Reading a nanobody interface with RsfS

Target, the ribosomal silencing factor RsfS from Clostridia: MESNQNLAEEIGRLIDSKKGDDIVILDLRGISSVADYFVIASGNSDRQVVAIADHVEDELAKHGIYSKYKDGMKTGRWVVIDYHDILVHIFHKEERDYYNLERLWNDAKKIVLTVDSKGSIHYN

Starting nanobody: QVQLQESGGGLVQAGGSLRLSCAASGNTSGILATGWYRQAPGKEREFVASINFVDITDYADSVKGRFTISRDNAKNTVYLQMNSLKPEDTAVYYCAVGFGGLSRSEYGYRYWGQGTQVTVSS

Structure prediction before any mutation:
Amino acid sequence: MESNQNLAEEIGRLIDSKKGDDIVILDLRGISSVADYFVIASGNSDRQVVAIADHVEDELAKHGIYSKYKDGMKTGRWVVIDYHDILVHIFHKEERDYYNLERLWNDAKKIVLTVDSKGSIHYN
Amino acid sequence: QVQLQESGGGLVQAGGSLRLSCAASGNTSGILATGWYRQAPGKEREFVASINFVDITDYADSVKGRFTISRDNAKNTVYLQMNSLKPEDTAVYYCAVGFGGLSRSEYGYRYWGQGTQVTVSS
Repeated sequence: MESNQNLAEEIGRLIDSKKGDDIVILDLRGISSVADYFVIASGNSDRQVVAIADHVEDELAKHGIYSKYKDGMKTGRWVVIDYHDILVHIFHKEERDYYNLERLWNDAKKIVLTVDSKGSIHYN
Repeated sequence: QVQLQESGGGLVQAGGSLRLSCAASGNTSGILATGWYRQAPGKEREFVASINFVDITDYADSVKGRFTISRDNAKNTVYLQMNSLKPEDTAVYYCAVGFGGLSRSEYGYRYWGQGTQVTVSS
């Protein structure tokens, strides 16, 4: 049985491999009824947002992990990918600041992913 | 767990108004959107209106200009003000909460109410 935290972190790595920015994982277990984790990231253009979302889905599908639902691909402004207990949010950078999704849970445990030049993940 | 209770339905004459309420209880943290859907007998359930956590609203063409969705966060309640009602608006109205999304898809909503009947007489 895979840990949902491990899956959320792998999604963060996949986003980083496509140059996604400001990757944040929110641990919402015991806080939210909607999901256990949010993975939130930004792209610099609508085309990059769509490319990141496609990459995440394509790579997870190779390991037999399929999204339940996906929305926002036509515009590339805010893409949501539903992996049941994990919701992936990929924003165009402009929409990221407008929605400020993270502020809804100021008390949530945050795992801020910083990927160094060697691809290693660093946490806060 | 989230529980939703719709209220405010009933019988009204054409041209009249009703205000539906969707009260959420339980663990409401993480609700990003509330939507209203309706289903008339023998028809598929259809989108009516939605509001997200930053107050962006969306309306079906058939209700635009007549219905207004609003949110009171202090009461965990979303309202649907329905004006200029027509017999075609007769349906069971359901509220739903979830992450919503940019499409009007029901799959963006994880918790659903039991529904409230709205009947508009000619």

The site on RsfS includes the I31–A35 loop and W105, strand residues Y69, D71, W78, V80 and L87, and helical residues from Y98 to L104. Numbering is sequential along each chain rather than by an antibody scheme. All structures and binding outcomes here are computed; none is measured. Each mutant is made from and compared with the reference, the best design so far.

Q: What does F99->I/L102->Q do in the nanobody's CDR3?

A: It gives a predicted gain and becomes the reference. F99 packed against target Y69, V80, D82 and L87; the smaller I99 keeps Y69 and V80. Q102 retains the backbone hydrogen bond to target D71, and its polar side chain adds one to T75. Either replacement could be responsible.

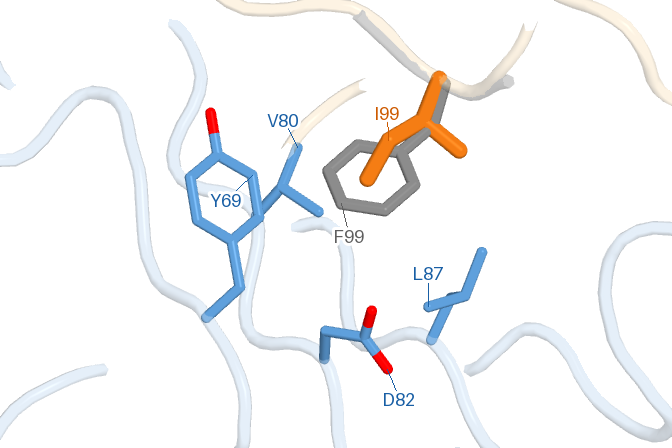
F99->I beside target Y69, V80, D82 and L87, with the old side chain gray, the new one orange and target residues blue. These views use one predicted model apiece and draw its polar contacts as dashes; a bond that most other predictions lack is treated as absent in the text.

Q: How does S29->D/N52->I, in CDR1 and CDR2, fare?

A: Predicted affinity is far lower, and no reliable pose emerges. Binder S29 had hydrogen bonded to target I31, S32, S33 and W105, while N52 only grazed target Y99. A carboxylate may suit that backbone-lined spot poorly, but I52 could also contribute.

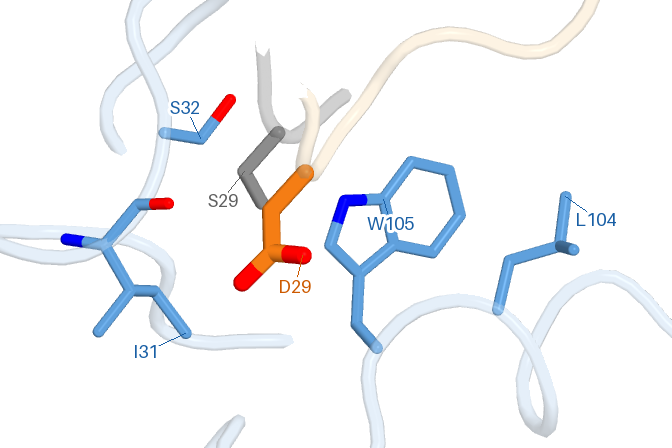
S29->D with target I31, S32, L104 and W105.

Q: What follows from V54->R/I99->V?

A: This mutant ranks better and is carried forward. In CDR2, R54 keeps valine's packing on target Y98 and Y99 and adds a hydrogen bond to the Y98 backbone, despite the like charge of target R103 nearby. Binder V99 now only brushes Y69, V80 and L87. The new bond may help, though neither replacement is tested alone.

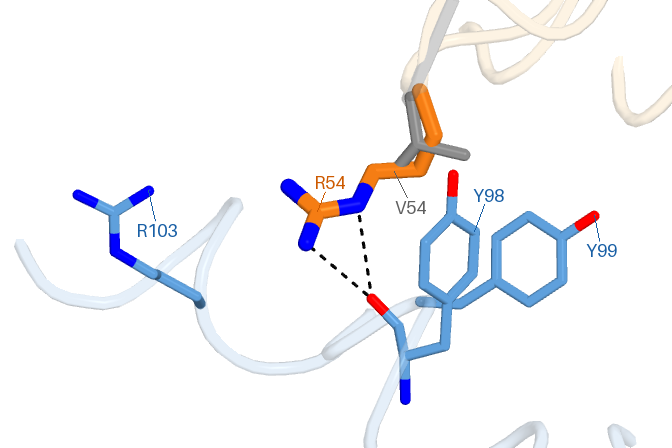
V54->R with target Y98, Y99 and R103.

Q: What about I56->V in CDR2?

A: It is a better predicted binder and the new reference. Isoleucine packed on target Y98, whereas valine, one carbon shorter, lightly touches Y98 and Y99. The contacts do not explain the gain.

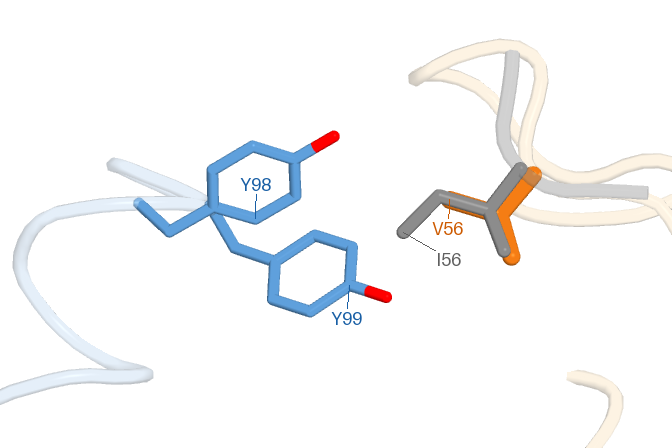
I56->V with target Y98 and Y99.

Q: How does R110->H/Y111->K in CDR3 compare?

A: It ranks worse. R110 hydrogen bonded to the target's V34 backbone, and H110 merely skims V34 and D82. Y111 packed on target S33 and bonded to its backbone, while K111 finds no lasting contact. Arginine's reach, tyrosine's ring or both probably help hold this loop.

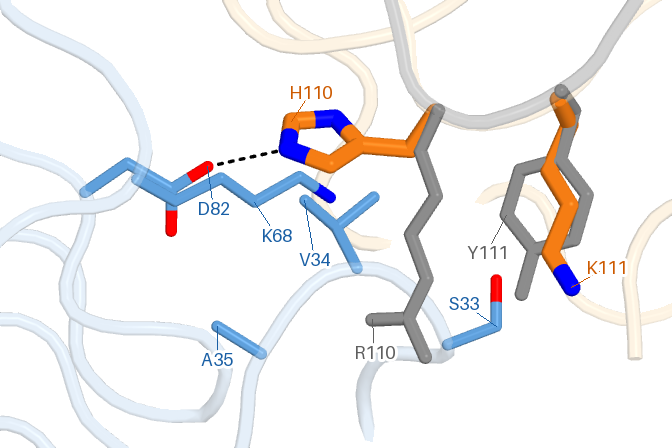
R110->H/Y111->K with target S33, V34, A35, K68 and D82.

Q: What is the effect of V56->G?

A: A large predicted loss. The light touch on target Y98 and Y99 disappears, as do hydrogen bonds from binder N52 to Y99, G100 to Y69 and Q102 to D71. Since valine outranks both isoleucine and glycine, a compact side chain may support CDR2, which glycine could leave too flexible.

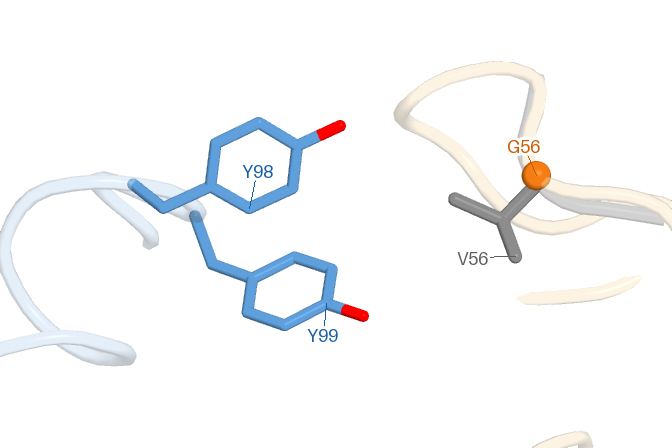
V56->G with target Y98 and Y99.

Q: Where does G30->I/S103->D rank?

A: Far worse, with no dependable pose. Binder G30 lay just against target S32, V34 and W105, and binder S103 bonded to D71 through backbone and side chain. Isoleucine may crowd the first spot, and aspartate may repel D71; the pair cannot separate these causes.

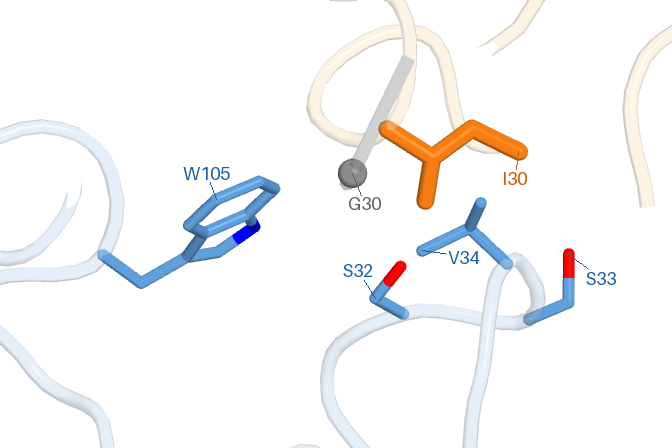
G30->I with target S32, S33, V34 and W105.

Q: What happens with Y107->F in CDR3?

A: Predicted affinity is about the same, and the reference keeps tyrosine. Either ring packs on target Y69, which suggests the hydroxyl contributes little.

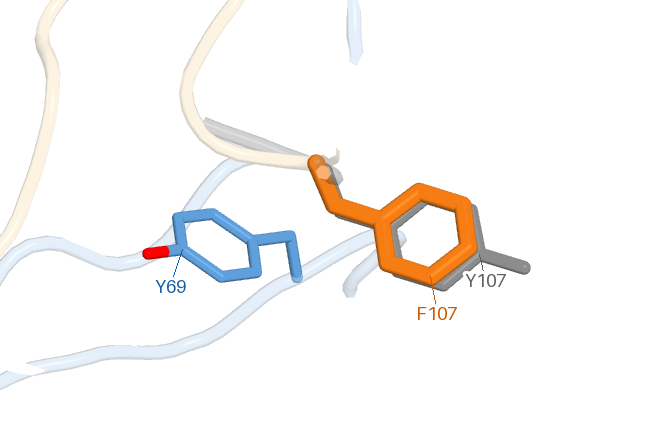
Y107->F with target Y69.

Q: How does R54->K/R110->S do?

A: It is expected to reduce affinity sharply. K54 still packs on target Y98 and Y99 and bonds to the Y98 backbone. S110, however, loses the bond to V34, and binder G100 and Q102 lose theirs to Y69 and T75. The short serine is the likelier cause, though it is not isolated.

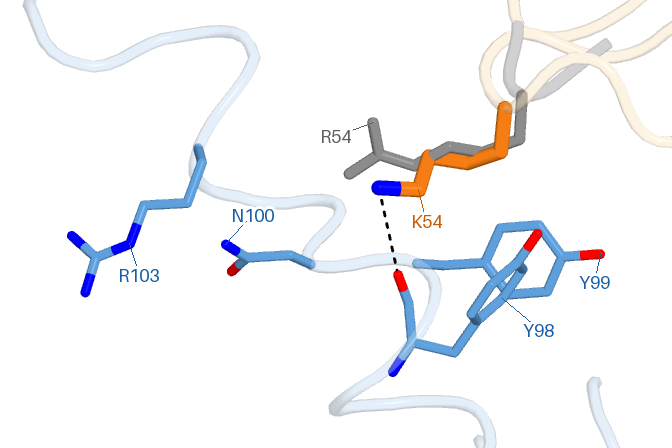
R54->K with target Y98, Y99, N100 and R103.

Q: What comes of G108->I in CDR3?

A: The mutant is a poorer predicted binder. Glycine scarcely met target Y69; isoleucine packs on Y69 and D71. Yet binder G100 loses its hydrogen bond to Y69, and Q102 its bonds to D71 and T75. The added bulk seems to shift the loop, trading polar contacts for packing.

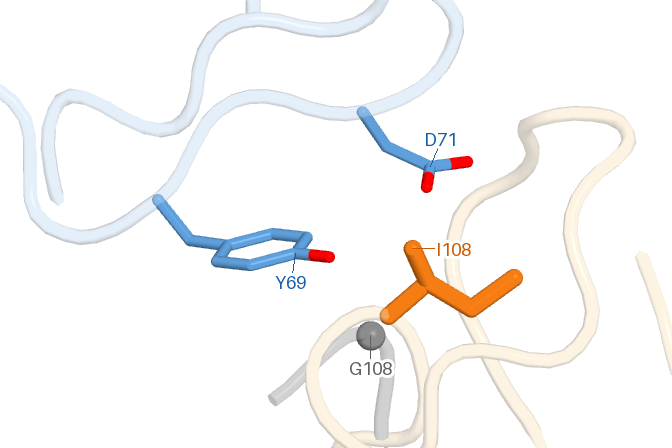
G108->I with target Y69 and D71.

Q: What does N27->H/V99->L bring?

A: A large predicted loss. In CDR1, H27 keeps the backbone bond to target S33 but lacks asparagine's bond to the I31 backbone. L99 packs on target L87, where valine lightly touched Y69, V80 and L87. The missing bond or leucine's different branching could be the cause.

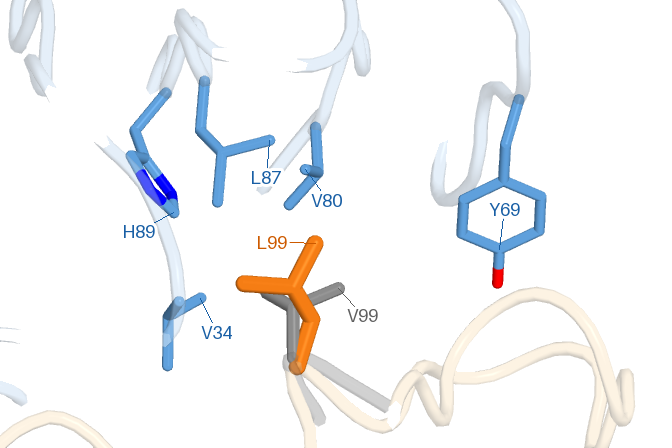
V99->L with target V34, Y69, V80, L87 and H89.

Q: How does G100->W/G101->N in CDR3 turn out?

A: It ranks far worse and cannot be placed with confidence. Binder G100 made a backbone hydrogen bond to target Y69, and G101 sat lightly against Y69 and D71. This stretch may need glycine's small size or backbone freedom at one or both positions.

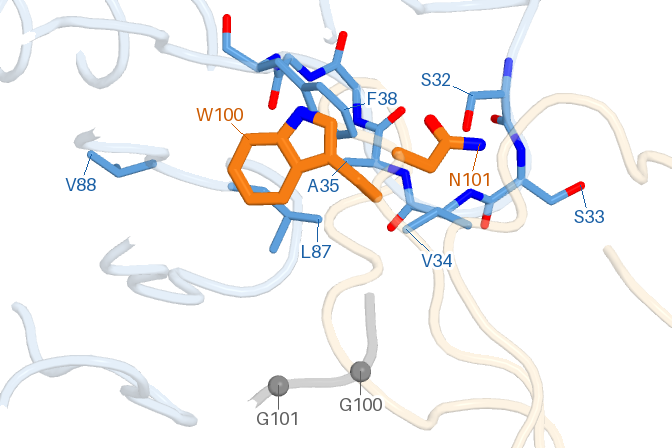
G100->W/G101->N laid onto the reference pose, with target S32–F38, L87 and V88.

Q: What is the result of G30->L/Y111->Q?

A: Predicted affinity is much lower. L30 packs on target I31, S32 and W105, more closely than glycine did, but binder N27 loses its bond to S33, and S29 those to S32 and W105. Q111 gives up tyrosine's bond and packing at S33. Both replacements plausibly loosen the hold on this target loop.

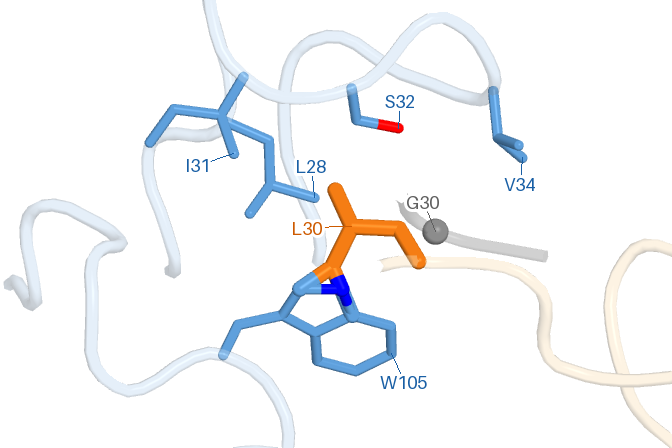
G30->L with target L28, I31, S32, V34 and W105.

Q: How does S29->A/S105->D measure up?

A: It ranks worse. A29 packs on target I31 and S32 and keeps the backbone bond to S32, but the bonds to I31, S33 and W105 go. In CDR3, D105 packs on target Y69 as serine did. The absent hydroxyl at 29 may be the cost, though a new charge arrives with it.

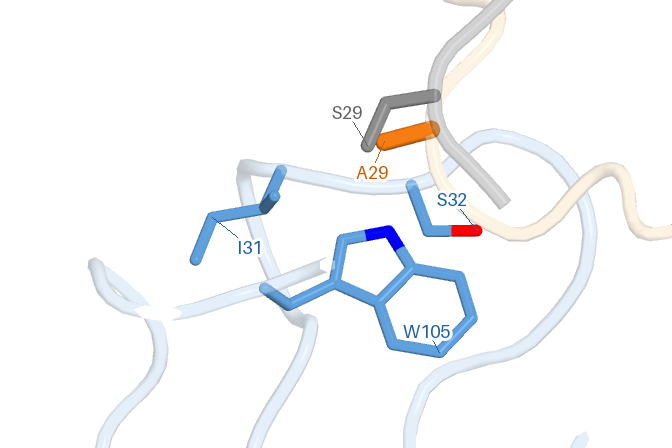
S29->A with target I31, S32 and W105.

Q: What about S29->Q/Y107->T?

A: The predicted loss is large. Of serine's hydrogen bonds, Q29 preserves only the backbone one to target S32, so polarity alone seems insufficient here. T107 still packs on target Y69, but without a ring, which may add to the loss.

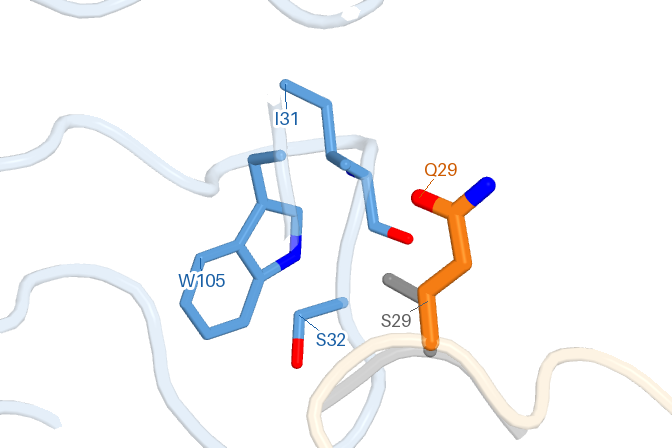
S29->Q with target I31, S32 and W105.

Q: What does S103->Y/G108->A do in CDR3?

A: This is a much poorer predicted binder. Y103 swaps serine's hydrogen bonds to target D71 for packing on D71 and G72 and a bond to T75. A108 presses on Y69, while binder G100 and Q102 lose their bonds to Y69, D71 and T75. As with I108, extra bulk may displace the loop.

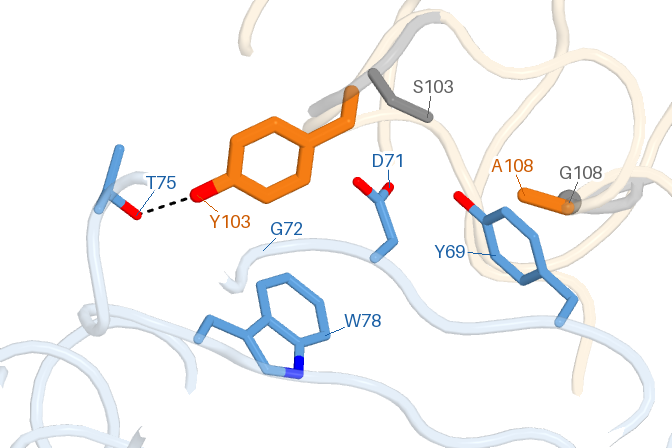
S103->Y/G108->A with target Y69, D71, G72, T75 and W78.

Q: How does V99->P fare?

A: It is expected to reduce affinity greatly. Proline packs on target L87, which valine only brushed, but neighboring binder G100 loses its bond to Y69, and Y111 stops packing on S33. Proline's constrained backbone probably reshapes CDR3.

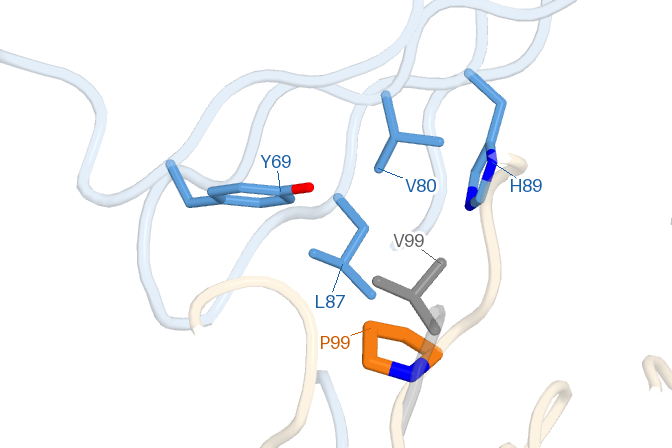
V99->P with target Y69, V80, L87 and H89.

Q: What follows from Y107->V?

A: Predicted affinity is lower. Valine packs on target K68 as well as Y69, but the bond from binder G100 to Y69 is lost. Given that phenylalanine matched tyrosine, a flat aromatic ring appears to suit Y69 best.

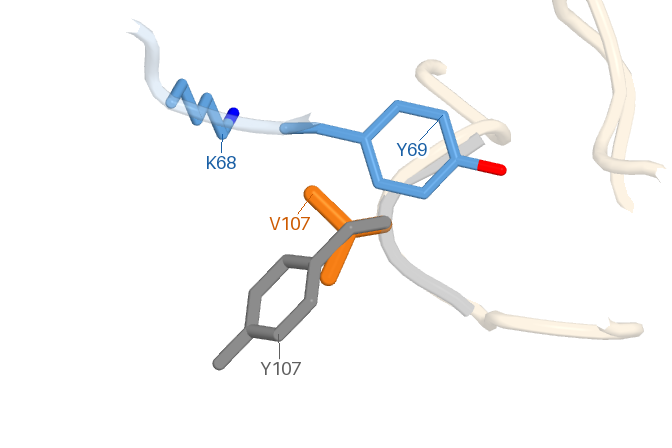
Y107->V with target K68 and Y69.

The best design is the fourth mutant, which carries V54->R/I56->V/F99->V/L102->Q. It ranks far better than the start, with a moderately confident predicted interface.

Final nanobody: QVQLQESGGGLVQAGGSLRLSCAASGNTSGILATGWYRQAPGKEREFVASINFRDVTDYADSVKGRFTISRDNAKNTVYLQMNSLKPEDTAVYYCAVGVGGQSRSEYGYRYWGQGTQVTVSS

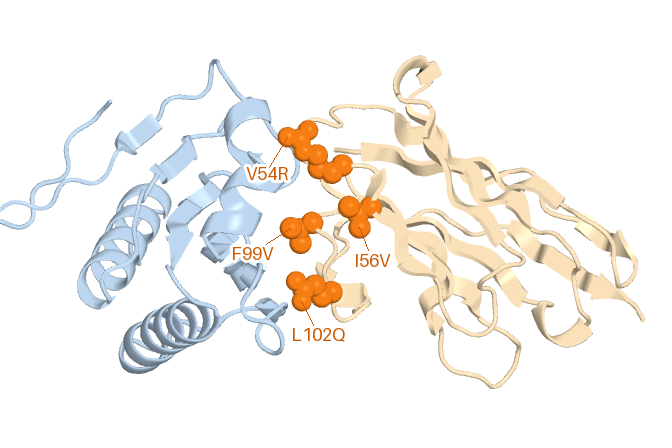
The final complex, with RsfS pale blue, the nanobody pale orange and side chains that differ from the start as orange spheres.

Along the target's I31–V34 loop, the predictions favor hydrogen bonding from binder N27, S29, R110 and Y111, with glycine at 30, although these positions were only changed in paired replacements. Binder L32 and F53, never varied, supply hydrophobic packing on target W78 and L101. Beside target Y98 and Y99, the favored arrangement has N52 bonding to Y99, the long R54 packing on both rings and a compact valine at 56.

Around target Y69, D71 and T75, the predictions favor a small beta-branched residue at binder 99, glycines at 100, 101 and 108, hydrogen-bonding Q102 and S103, and an aromatic ring at 107. They disfavor glycine at 56, proline at 99, valine at 107 and isoleucine at 108, and, less certainly, bulk at 30 or aspartate at 29 and 103. Extra packing tends not to pay when it costs the surrounding hydrogen bonds.